A tyrosine on one of the target's helices gives this site its character: a broad aromatic face with a polar edge, beside a lysine that invites a negative charge. The target is a PadR-family transcriptional regulator from Eubacteriales, one of a family of DNA-binding proteins that control gene expression, and the sequence used here may be one domain of it. The binder is a 64-residue helical miniprotein. Its structures and the effects of its replacements are all computed, not measured, and may not reflect real binding.

Target sequence: MGRTANSGALTESIFYILLRLHSPAHGYALMKDIAQMTDDRLNLGAGSLYGALDTLQKRGWIKALDEYPQDRKKEYIITDTGKEFFERDLVRLEEMLQNAKKVKEAANENYR

Starting binder sequence: DVEELFAEWDEAEERMNYNDEDFEELYRIILRAAEAAGGDEEGRDRVISIADFFEDMVEEARNQ

Backbone model:
Amino acid sequence: MGRTANSGALTESIFYILLRLHSPAHGYALMKDIAQMTDDRLNLGAGSLYGALDTLQKRGWIKALDEYPQDRKKEYIITDTGKEFFERDLVRLEEMLQNAKKVKEAANENYR
Amino acid sequence: DVEELFAEWDEAEERMNYNDEDFEELYRIILRAAEAAGGDEEGRDRVISIADFFEDMVEEARNQ
Repeated sequence: MGRTANSGALTESIFYILLRLHSPAHGYALMKDIAQMTDDRLNLGAGSLYGALDTLQKRGWIKALDEYPQDRKKEYIITDTGKEFFERDLVRLEEMLQNAKKVKEAANENYR
Repeated sequence: DVEELFAEWDEAEERMNYNDEDFEELYRIILRAAEAAGGDEEGRDRVISIADFFEDMVEEARNQ
């Protein structure tokens, strides 16, 4: 049981890809929607985006919908496994936020 | 190889000014990536995906 198995943290790119893919999206829409959600802070290039999508598919965290429909772009959606990892990261982020709030509140109280 | 070409794509995309030369550069990267992928199914799927992405980029630029 290595320590790397417990790090568990998603990169910000993976986090937003999984978040957006709670509903179906093709790659260009995914890039545009993530940029919009983050006020253009996170702009994924196509190379990085499709590399991440390939990795997430191999992990079983997302899946492609309707292989090769003739008149539709390939869409992706999060799987139940992907949701489990996404929710685990949400728990980690909430813990970090709550701990930061406690420390800041205590520091403010000491500087009355 | 195909991964190096996709990294080159990201660098070109990041510096785009959306003129004809920039779109030609991206298109040539797609052609080189298709040649590099050859018969590899995974590489070809990546090239098809980026080509579809490129078409959306061109369409959006023409609507501006």

The tyrosine is the target's Tyr28. Around it lie the target's Gly27, Met31 and Lys32, and across the site a second helix presents Ala46, Gly47, Ser48 and another tyrosine, Tyr50, with Asp54 and Lys58 further along. The binder grips this surface with its first and third helices. On the first, Asp10 hydrogen-bonds to the backbone of the target's Ala46, Gly47 and Ser48, and to the Ser48 side chain. On the third, Phe53 lies among the target's nonpolar and aromatic residues, while Asp56 and Glu60 pair with the target's Lys73 and Lys32.

The first step tests the centre of the third helix with Phe53Thr. In the starting design, Phe53 packs against the target's Gly27, Tyr28, Met31, Ala46 and Tyr50. The replacement is predicted to be harmless, with no clear gain or loss, and the parent sequence keeps Phe53. Thr53 gives up the packing for a hydrogen bond to the target's Tyr50, and the binder's Arg46 also loses its packing on that tyrosine. Such a loss of contact might be expected to cost more, and the contacts do not explain why it doesn't.

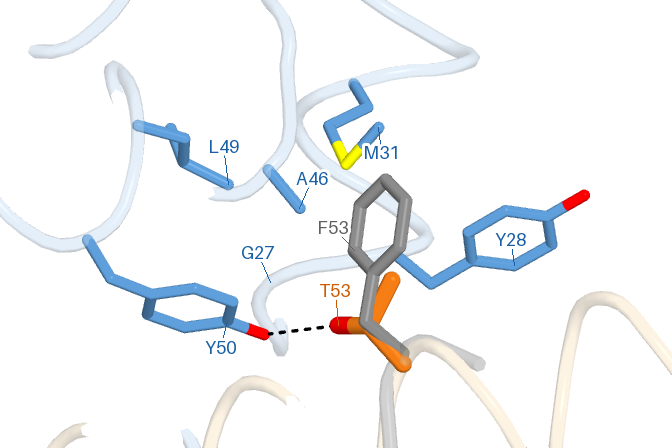
Phe53Thr in close-up, with the old side chain gray, the new one orange, and the target's Gly27, Tyr28, Met31, Ala46, Leu49 and Tyr50 blue. Only one of the repeated predictions is pictured each time, with dashes for its possible hydrogen bonds; the text counts only contacts that most of the models share.

The next step turns to the first helix with Glu13Gln. Glu13 hydrogen-bonds to the backbone of the target's Ala46. With glutamine there, predicted affinity increases greatly, so Gln13 enters the parent sequence. Gln13 keeps the bond to the Ala46 backbone, adds one to the backbone of the target's Leu44, and packs on Gly45. A likely reason is that an uncharged amide suits this stretch of exposed backbone better than a negatively charged carboxylate.

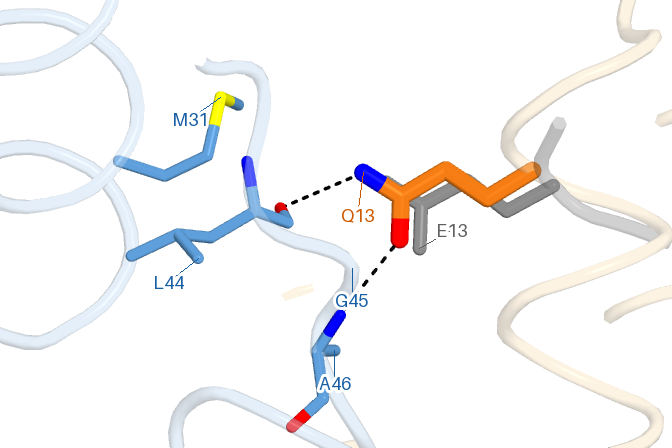
Glu13Gln beside the target's Met31, Leu44, Gly45 and Ala46.

Phe6Tyr/Gln13Glu/Met57Lys follows. Phe6, on the first helix, makes only marginal contact with the target's Gly47; Gln13 holds the Leu44 and Ala46 backbone; Met57, on the third helix, packs on the target's Tyr28. The triple variant is a much poorer predicted binder, and the parent sequence stands. The model finds no reliable placement for it, so no new contacts can be read. Restoring Glu13 undoes a change already predicted to help on its own, which probably accounts for part of the loss; the shares of Tyr6 and Lys57 remain unknown.

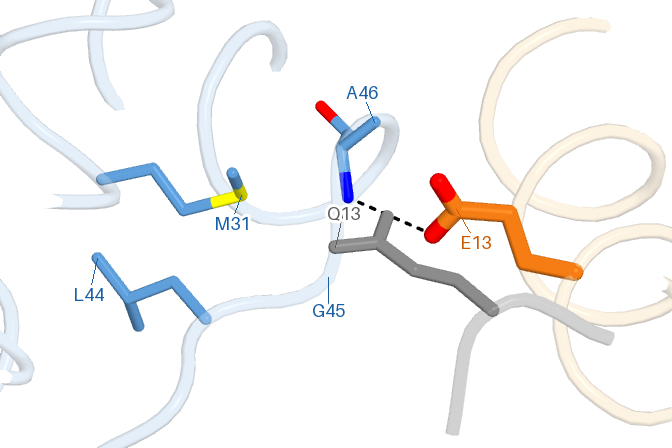
Gln13Glu beside the target's Met31, Leu44, Gly45 and Ala46.

The next step is Gln13Met/Ser49Asn/Phe53Lys. Gln13 bonds to the loop backbone as before, Ser49 packs on the target's Tyr50, and Phe53 sits in its nonpolar surroundings. Predicted affinity decreases sharply, and none of the three is kept. Again the model offers no dependable pose. Methionine cannot make glutamine's side-chain hydrogen bonds, and lysine brings a charge to a largely nonpolar spot, so either could contribute, but the step does not separate them.

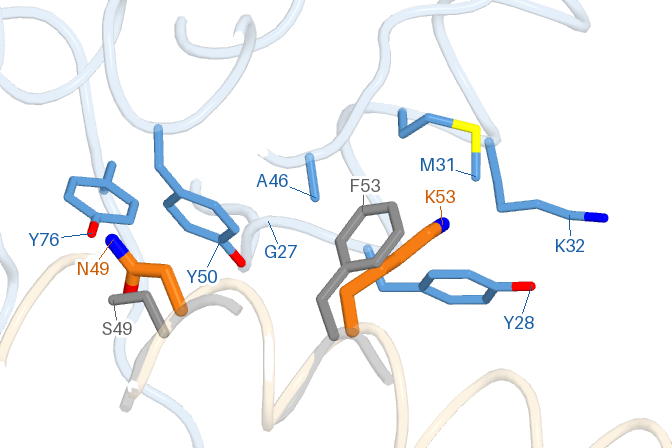
Phe53Lys and Ser49Asn laid onto the earlier design's pose, near the target's Gly27, Tyr28, Met31, Lys32, Ala46, Tyr50 and Tyr76.

Glu42Ser comes alone. Glu42, near the start of the third helix's contact surface, forms a salt bridge with the target's Lys58 but also lies close to Asp54, which carries the same negative charge. Replacing it is predicted to be harmless, leaving the binder essentially level with the parent sequence, which keeps Glu42. Ser42 makes no steady contact with the target. Perhaps the attraction to Lys58 and the repulsion from Asp54 roughly cancel, so that little is lost when both go.

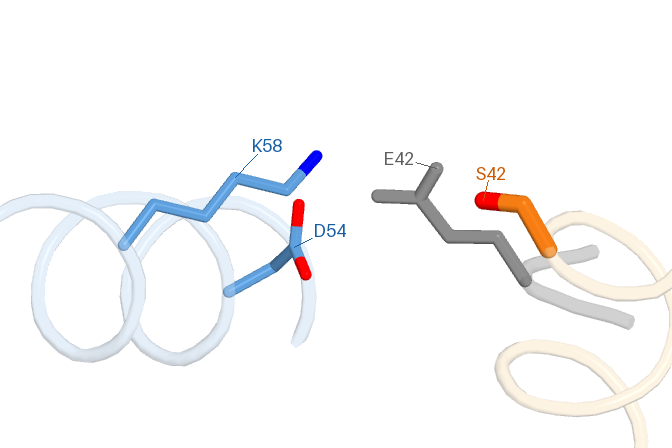
Glu42Ser beside the target's Asp54 and Lys58.

Glu42 changes again in Glu42Ala/Asp56Glu/Glu60Lys, this time with two other acidic residues of the third helix. Asp56 packs on the target's Tyr28 and Lys73 and forms a salt bridge with that lysine; Glu60 hydrogen-bonds to and packs on Tyr28 and pairs with Lys32. The combination is predicted to be strongly harmful and is set aside. No trustworthy pose emerges. Lys60 would place a positive charge where the parent sequence meets the target's Lys32 with a negative one, a plausible source of trouble, though not one this step isolates.

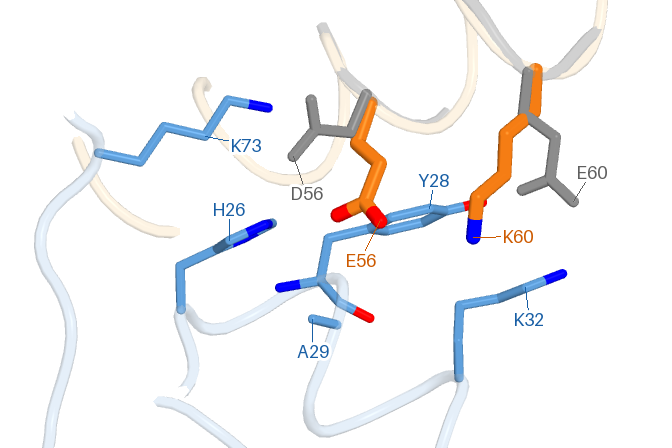
Asp56Glu and Glu60Lys laid onto the earlier design's pose, near the target's His26, Tyr28, Ala29, Lys32 and Lys73.

Trp9Phe/Ile50Val/Glu60Asp trims three side chains while keeping the character of each. Trp9 packs on the target's Ala46, Ile50 packs on Ala46 and Tyr50, and Glu60 serves Tyr28 and Lys32 as described. The variant is a better predicted binder, by a plain margin, and all three replacements join the parent sequence. Phe9 still packs on Ala46, Val50 keeps Ala46 but loses Tyr50, and Asp60 retains every contact of the glutamate. The smaller side chains may fit more comfortably, but which of them matters cannot be told.

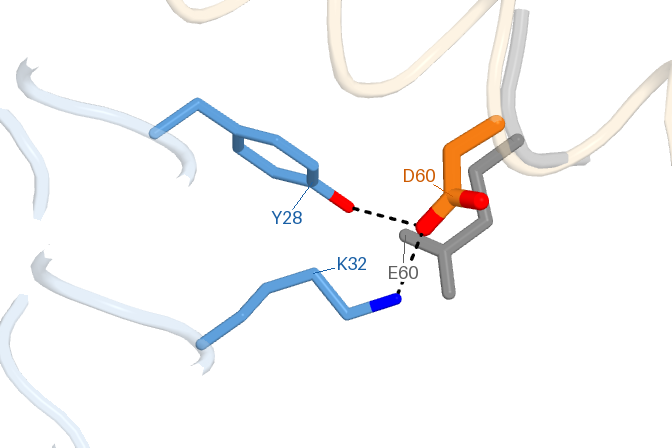
Glu60Asp beside the target's Tyr28 and Lys32.

On this new parent sequence comes Glu42Ser/Ser49Gly/Met57Phe. Glu42 still faces the target's Lys58 and Asp54, Ser49 packs on Tyr50, and Met57 packs on Tyr28. Predicted affinity decreases by a large amount, and the parent sequence is unchanged. Ser42 now hydrogen-bonds to Asp54, Gly49 bonds to Tyr50 through its own backbone, Phe57 still packs on Tyr28, and Val50 gains packing on Tyr50. Elsewhere, though, Gln13 loses Leu44 and Gly45, and Arg46 loses a hydrogen bond to the Gly47 backbone. The cost may lie in those lost contacts with the target's loop and backbone, whichever replacement causes them.

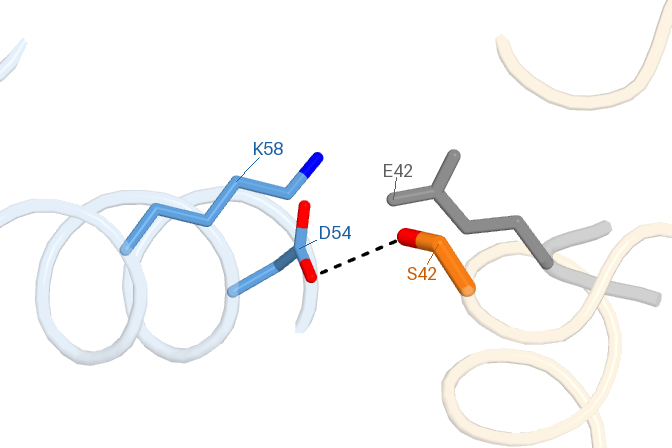
Glu42Ser beside the target's Asp54 and Lys58.

Position 13 is then tested alone with Gln13Arg. Gln13 bonds to the backbone of the target's Leu44 and Ala46 and packs on Gly45. The arginine variant is a far poorer predicted binder, and Gln13 stays. Arg13 packs on the target's Met31 and keeps the Leu44 backbone bond, but not the one to Ala46. Its neighbours suffer too: Asp10 loses its packing on Gly47 and its bond to the Ser48 side chain, and Arg46 loses the Gly47 backbone. The longer, positively charged side chain probably disturbs an arrangement that the compact, neutral amide allows.

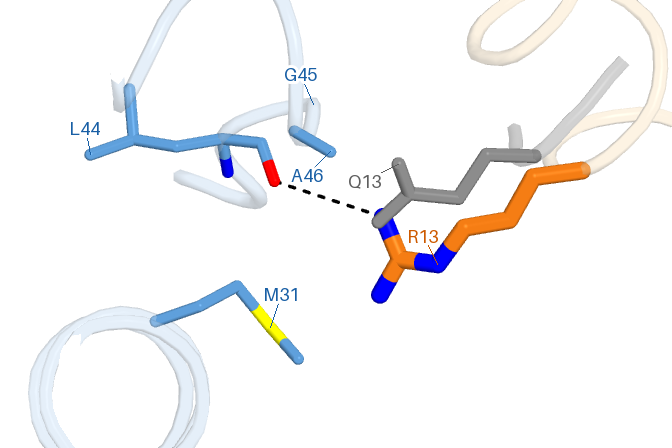
Gln13Arg beside the target's Met31, Leu44, Gly45 and Ala46.

Glu42Ser returns as a single replacement, now in the improved parent sequence. Glu42 has the same surroundings as before, with Lys58 attracting it and Asp54 close by with like charge. The change is again predicted to be harmless, with no real difference either way, and Glu42 remains. Ser42 once more finds no lasting contact on the target. The balance of opposing charges suggested earlier fits this result as well.

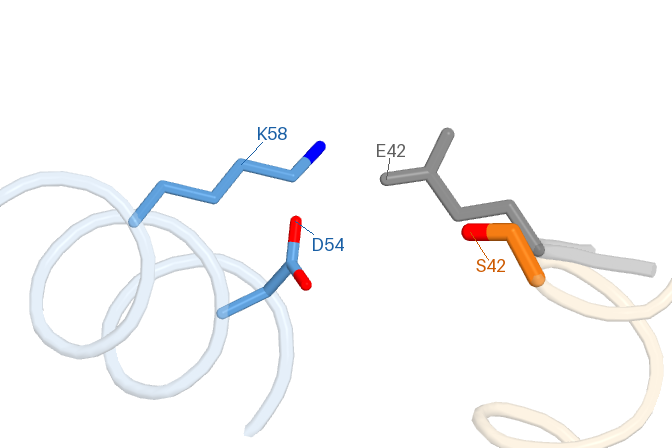
Glu42Ser in the later parent sequence, beside the target's Asp54 and Lys58.

Gly39Asp/Val47Ala/Met57Phe joins two positions without steady target contacts, Gly39 in a loop and Val47 on the third helix, to Met57, which packs on the target's Tyr28. The result is a much poorer predicted binder, and the parent sequence is retained. Asp39 and Ala47 still touch nothing steadily, while Phe57 reaches Tyr28, Met31 and Ala46, and Val50 gains Tyr50. Yet Gln13 loses Leu44 and Gly45, and Arg46 loses the Gly47 backbone, the same losses seen in the earlier variant containing Phe57. The larger aromatic ring may therefore shift the binder, but neither step tests it alone.

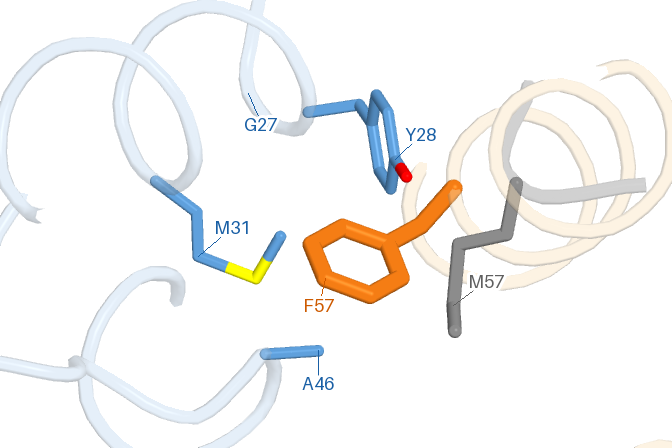
Met57Phe, with the old binder laid onto the new pose, near the target's Gly27, Tyr28, Met31 and Ala46.

Glu11Arg reverses a charge on the first helix, where Glu11 has no steady contact with the target. This large chemical change is predicted to be harmless, with the variant about equal to the parent sequence, which keeps Glu11. Arg11 also makes no steady contact. The simplest reading is that the side chain points away from the interface, so its charge matters little there.

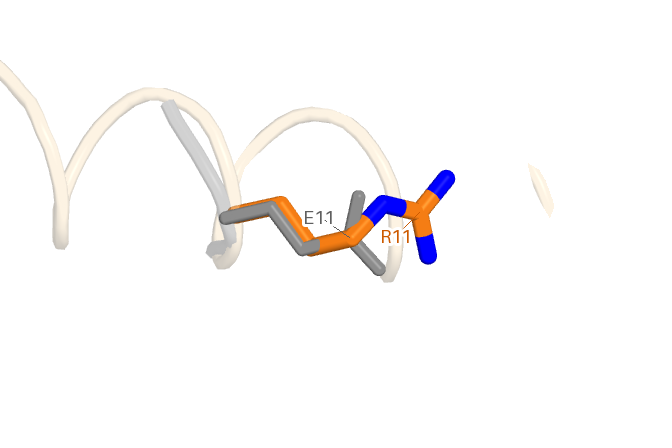
Glu11Arg, with no target residue close enough to be drawn.

Phe6His/Asp10Gly/Gln13Glu alters three residues of the first helix. Phe6 now packs on the target's Gly47; Asp10 packs on Gly45 and Gly47 and hydrogen-bonds along the Ala46 to Ser48 stretch; Gln13 bonds to the Leu44 and Ala46 backbone. Together the replacements are predicted to be severely harmful, and all are dropped. The model cannot place the variant with confidence. Glycine has no side chain with which to replace aspartate's hydrogen bonds, so Asp10Gly is a reasonable suspect, alongside the return of Glu13.

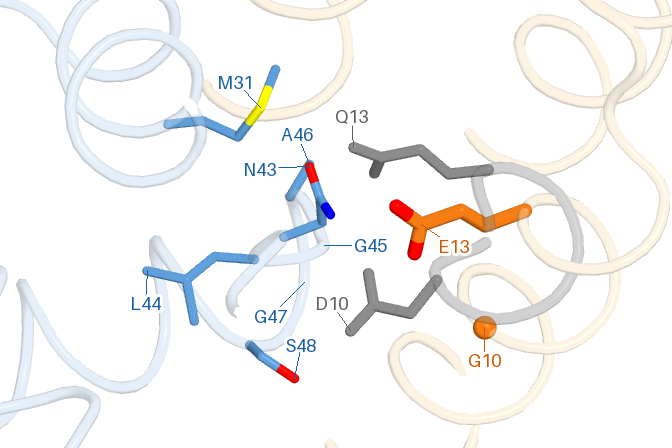
Gln13Glu and Asp10Gly laid onto the earlier design's pose, near the target's Met31, Asn43, Leu44, Gly45, Ala46, Gly47 and Ser48.

Arg46Leu/Phe53Leu/Asp56Gln moves to the third helix. Arg46 bonds to the target's Gly47 backbone and packs on Tyr50; Phe53 packs on Gly27, Tyr28, Met31, Ala46, Leu49 and Tyr50; Asp56 packs on Tyr28 and pairs with Lys73. Predicted affinity drops heavily, and the parent sequence holds. Leu46 keeps only Tyr50, Leu53 loses Gly27 and Leu49, and Gln56 keeps Tyr28 without the salt bridge. Gln13 also loses the Leu44 backbone. The variant keeps much of its nonpolar packing but gives up polar and charged partners, which may be what costs it.

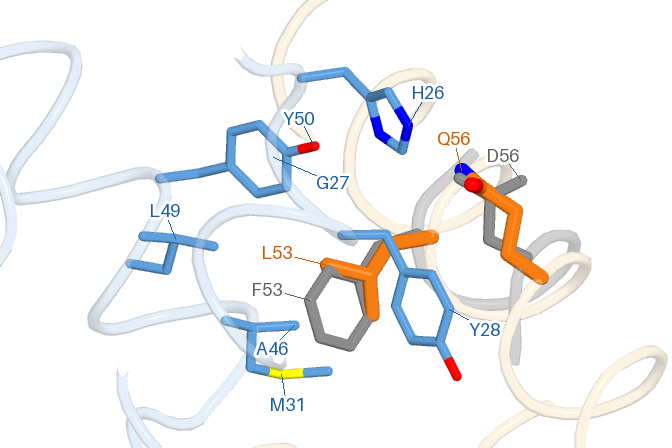
Phe53Leu and Asp56Gln near the target's His26, Gly27, Tyr28, Met31, Ala46, Leu49 and Tyr50.

In Ser49Glu/Phe53Tyr/Asp56Tyr, larger side chains replace Ser49, which packs on the target's Tyr50, Phe53 in its nonpolar surroundings, and Asp56 with its Tyr28 and Lys73 contacts. This variant too is a far poorer predicted binder, and nothing is carried forward. It does gain contacts: Glu49 packs on Tyr50, pairs with Lys74 and hydrogen-bonds to Tyr76; Tyr53 keeps most of the packing and bonds to the Leu44 backbone; Tyr56 packs on His26 and Tyr28. But the Lys73 salt bridge goes, Gln13 loses Leu44 and Gly45, and Arg46 loses the Gly47 backbone. The added bulk may be displacing established contacts.

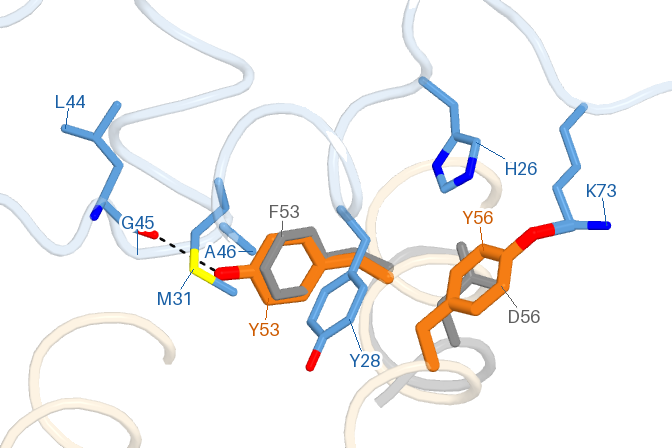
Phe53Tyr and Asp56Tyr near the target's His26, Tyr28, Met31, Leu44, Gly45, Ala46 and Lys73.

Phe6Ser/Phe53Asn/Gln64Glu removes two aromatic rings, Phe6 from the target's Gly47 and Phe53 from its nonpolar and aromatic neighbours, and gives a negative charge to Gln64, a loop residue only just within reach of the target's Lys32. Predicted affinity decreases greatly, and the parent sequence continues unaltered. No pose can be relied on here. Asparagine is small and polar, a poor match for the mostly nonpolar surface under Phe53, though the other changes may share the blame.

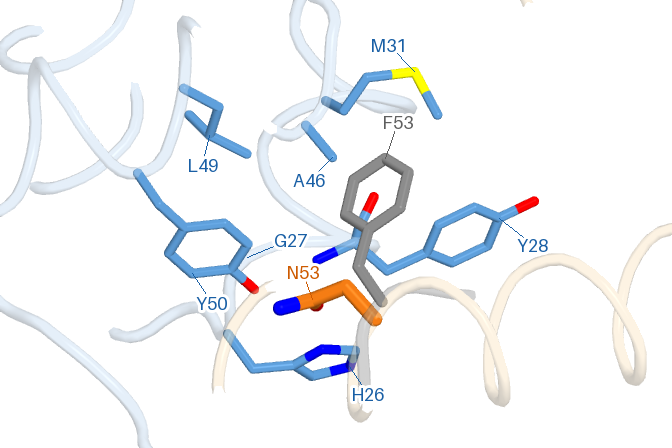
Phe53Asn laid onto the earlier design's pose, near the target's His26, Gly27, Tyr28, Met31, Ala46, Leu49 and Tyr50.

Asp10Tyr/Glu42Ile/Phe53Ile puts an aromatic or aliphatic side chain at each of three positions: Asp10 with its hydrogen bonds to the target's Ala46, Gly47 and Ser48, Glu42 between Lys58 and Asp54, and Phe53 in its packed site. It is predicted to be strongly harmful and is rejected, with no settled pose to examine. Tyrosine cannot supply aspartate's negative charge and is much bulkier, so the Asp10 site is a likely weak point, but the effects remain entangled.

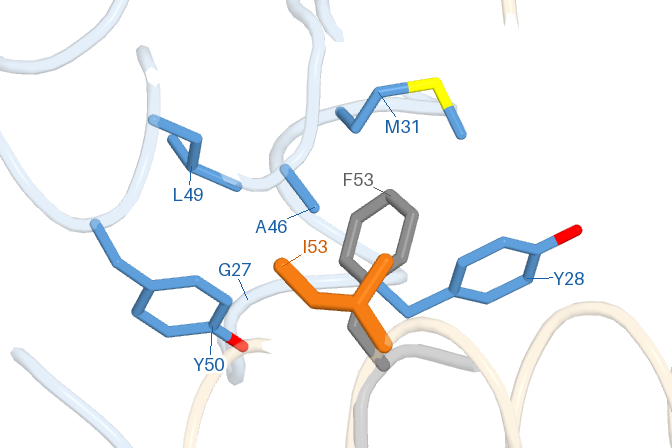
Phe53Ile laid onto the earlier design's pose, near the target's Gly27, Tyr28, Met31, Ala46, Leu49 and Tyr50.

Arg46Glu isolates a single position on the third helix. Arg46 hydrogen-bonds to the backbone of the target's Gly47 and packs on Tyr50. The glutamate variant is a poorer predicted binder, clearly but not drastically, so Arg46 stays. Glu46 keeps no steady contact with the target. The shorter side chain, with its charge reversed, apparently cannot take over either role.

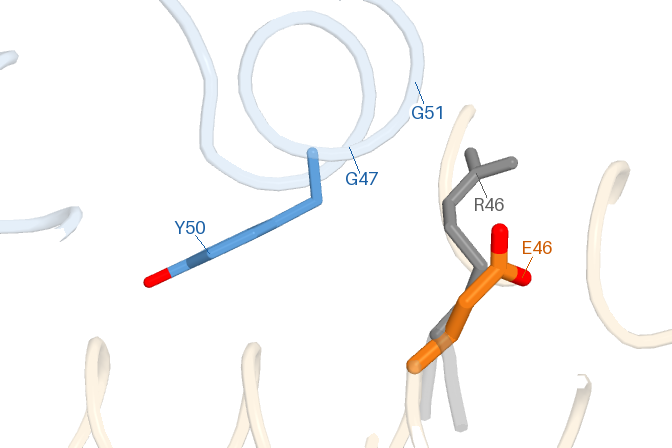
Arg46Glu beside the target's Gly47, Tyr50 and Gly51.

Asp10Gln/Phe53Val/Asp56Lys again combines the two helices. Asp10 holds the backbone and side chain of the target's Ser48 along with its neighbours, Phe53 fills the nonpolar site, and Asp56 pairs with Lys73. The variant is a much poorer predicted binder, and the parent sequence is kept. The model gives no firm placement. Lys56 would bring a positive charge towards the target's Lys73, a probable source of repulsion, although the other two replacements could weigh as much.

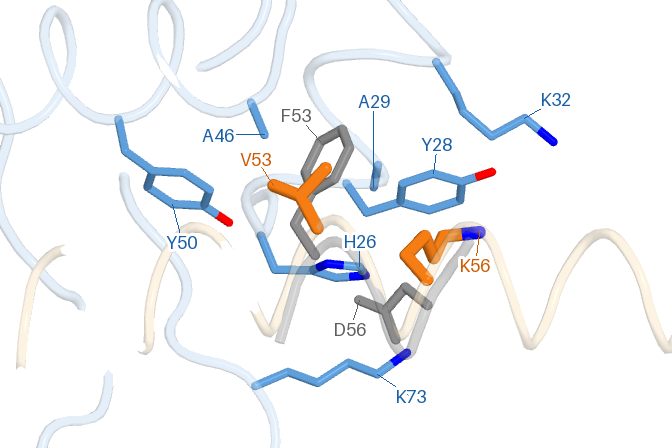
Phe53Val and Asp56Lys laid onto the earlier design's pose, near the target's His26, Tyr28, Ala29, Lys32, Ala46, Tyr50 and Lys73.

The best design overall is therefore the parent sequence formed by Glu13Gln and then Trp9Phe/Ile50Val/Glu60Asp. It is a far better predicted binder than the starting design, and the model places it with confidence.

Final binder sequence: DVEELFAEFDEAQERMNYNDEDFEELYRIILRAAEAAGGDEEGRDRVISVADFFEDMVEDARNQ

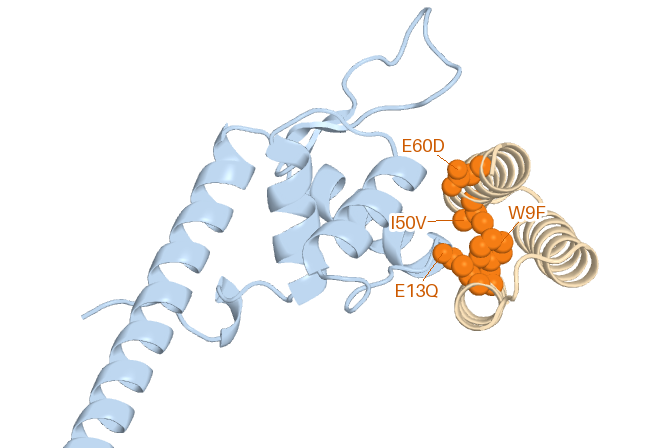
The whole final complex, with the target pale blue, the binder pale orange, and the side chains that differ from the start shown as orange spheres.

What the predictions favor is a binder that meets this target's exposed backbone with well-chosen polar groups and its tyrosines with snug packing. Position 13 gives the clearest lesson: it wants a neutral, hydrogen-bonding side chain of glutamine's size, since glutamate and arginine both do worse in direct comparison. Position 46 favors arginine over glutamate. Asp10 has the richest set of hydrogen bonds, and every variant that replaces it fares badly, though always in company.

Phe53 fits the nonpolar ground between Tyr28, Met31, Ala46 and Tyr50. Its replacements in combinations all accompany large losses, yet threonine alone is harmless in the starting design, so its importance is likely but unproven. Acidic residues at 56 and 60 suit the target's Lys73 and Lys32, and lysine at either place is best avoided. Met57 is best left alone, with the same caution about combined changes. Phenylalanine at 9 and valine at 50 are sound choices as part of a set that helps. Positions 11 and 42 tolerate the single changes tried, which makes them the freer places to adjust other properties. Above all, new contacts are no guarantee of a gain if they cost the binder its hold on the backbone from Leu44 to Ser48.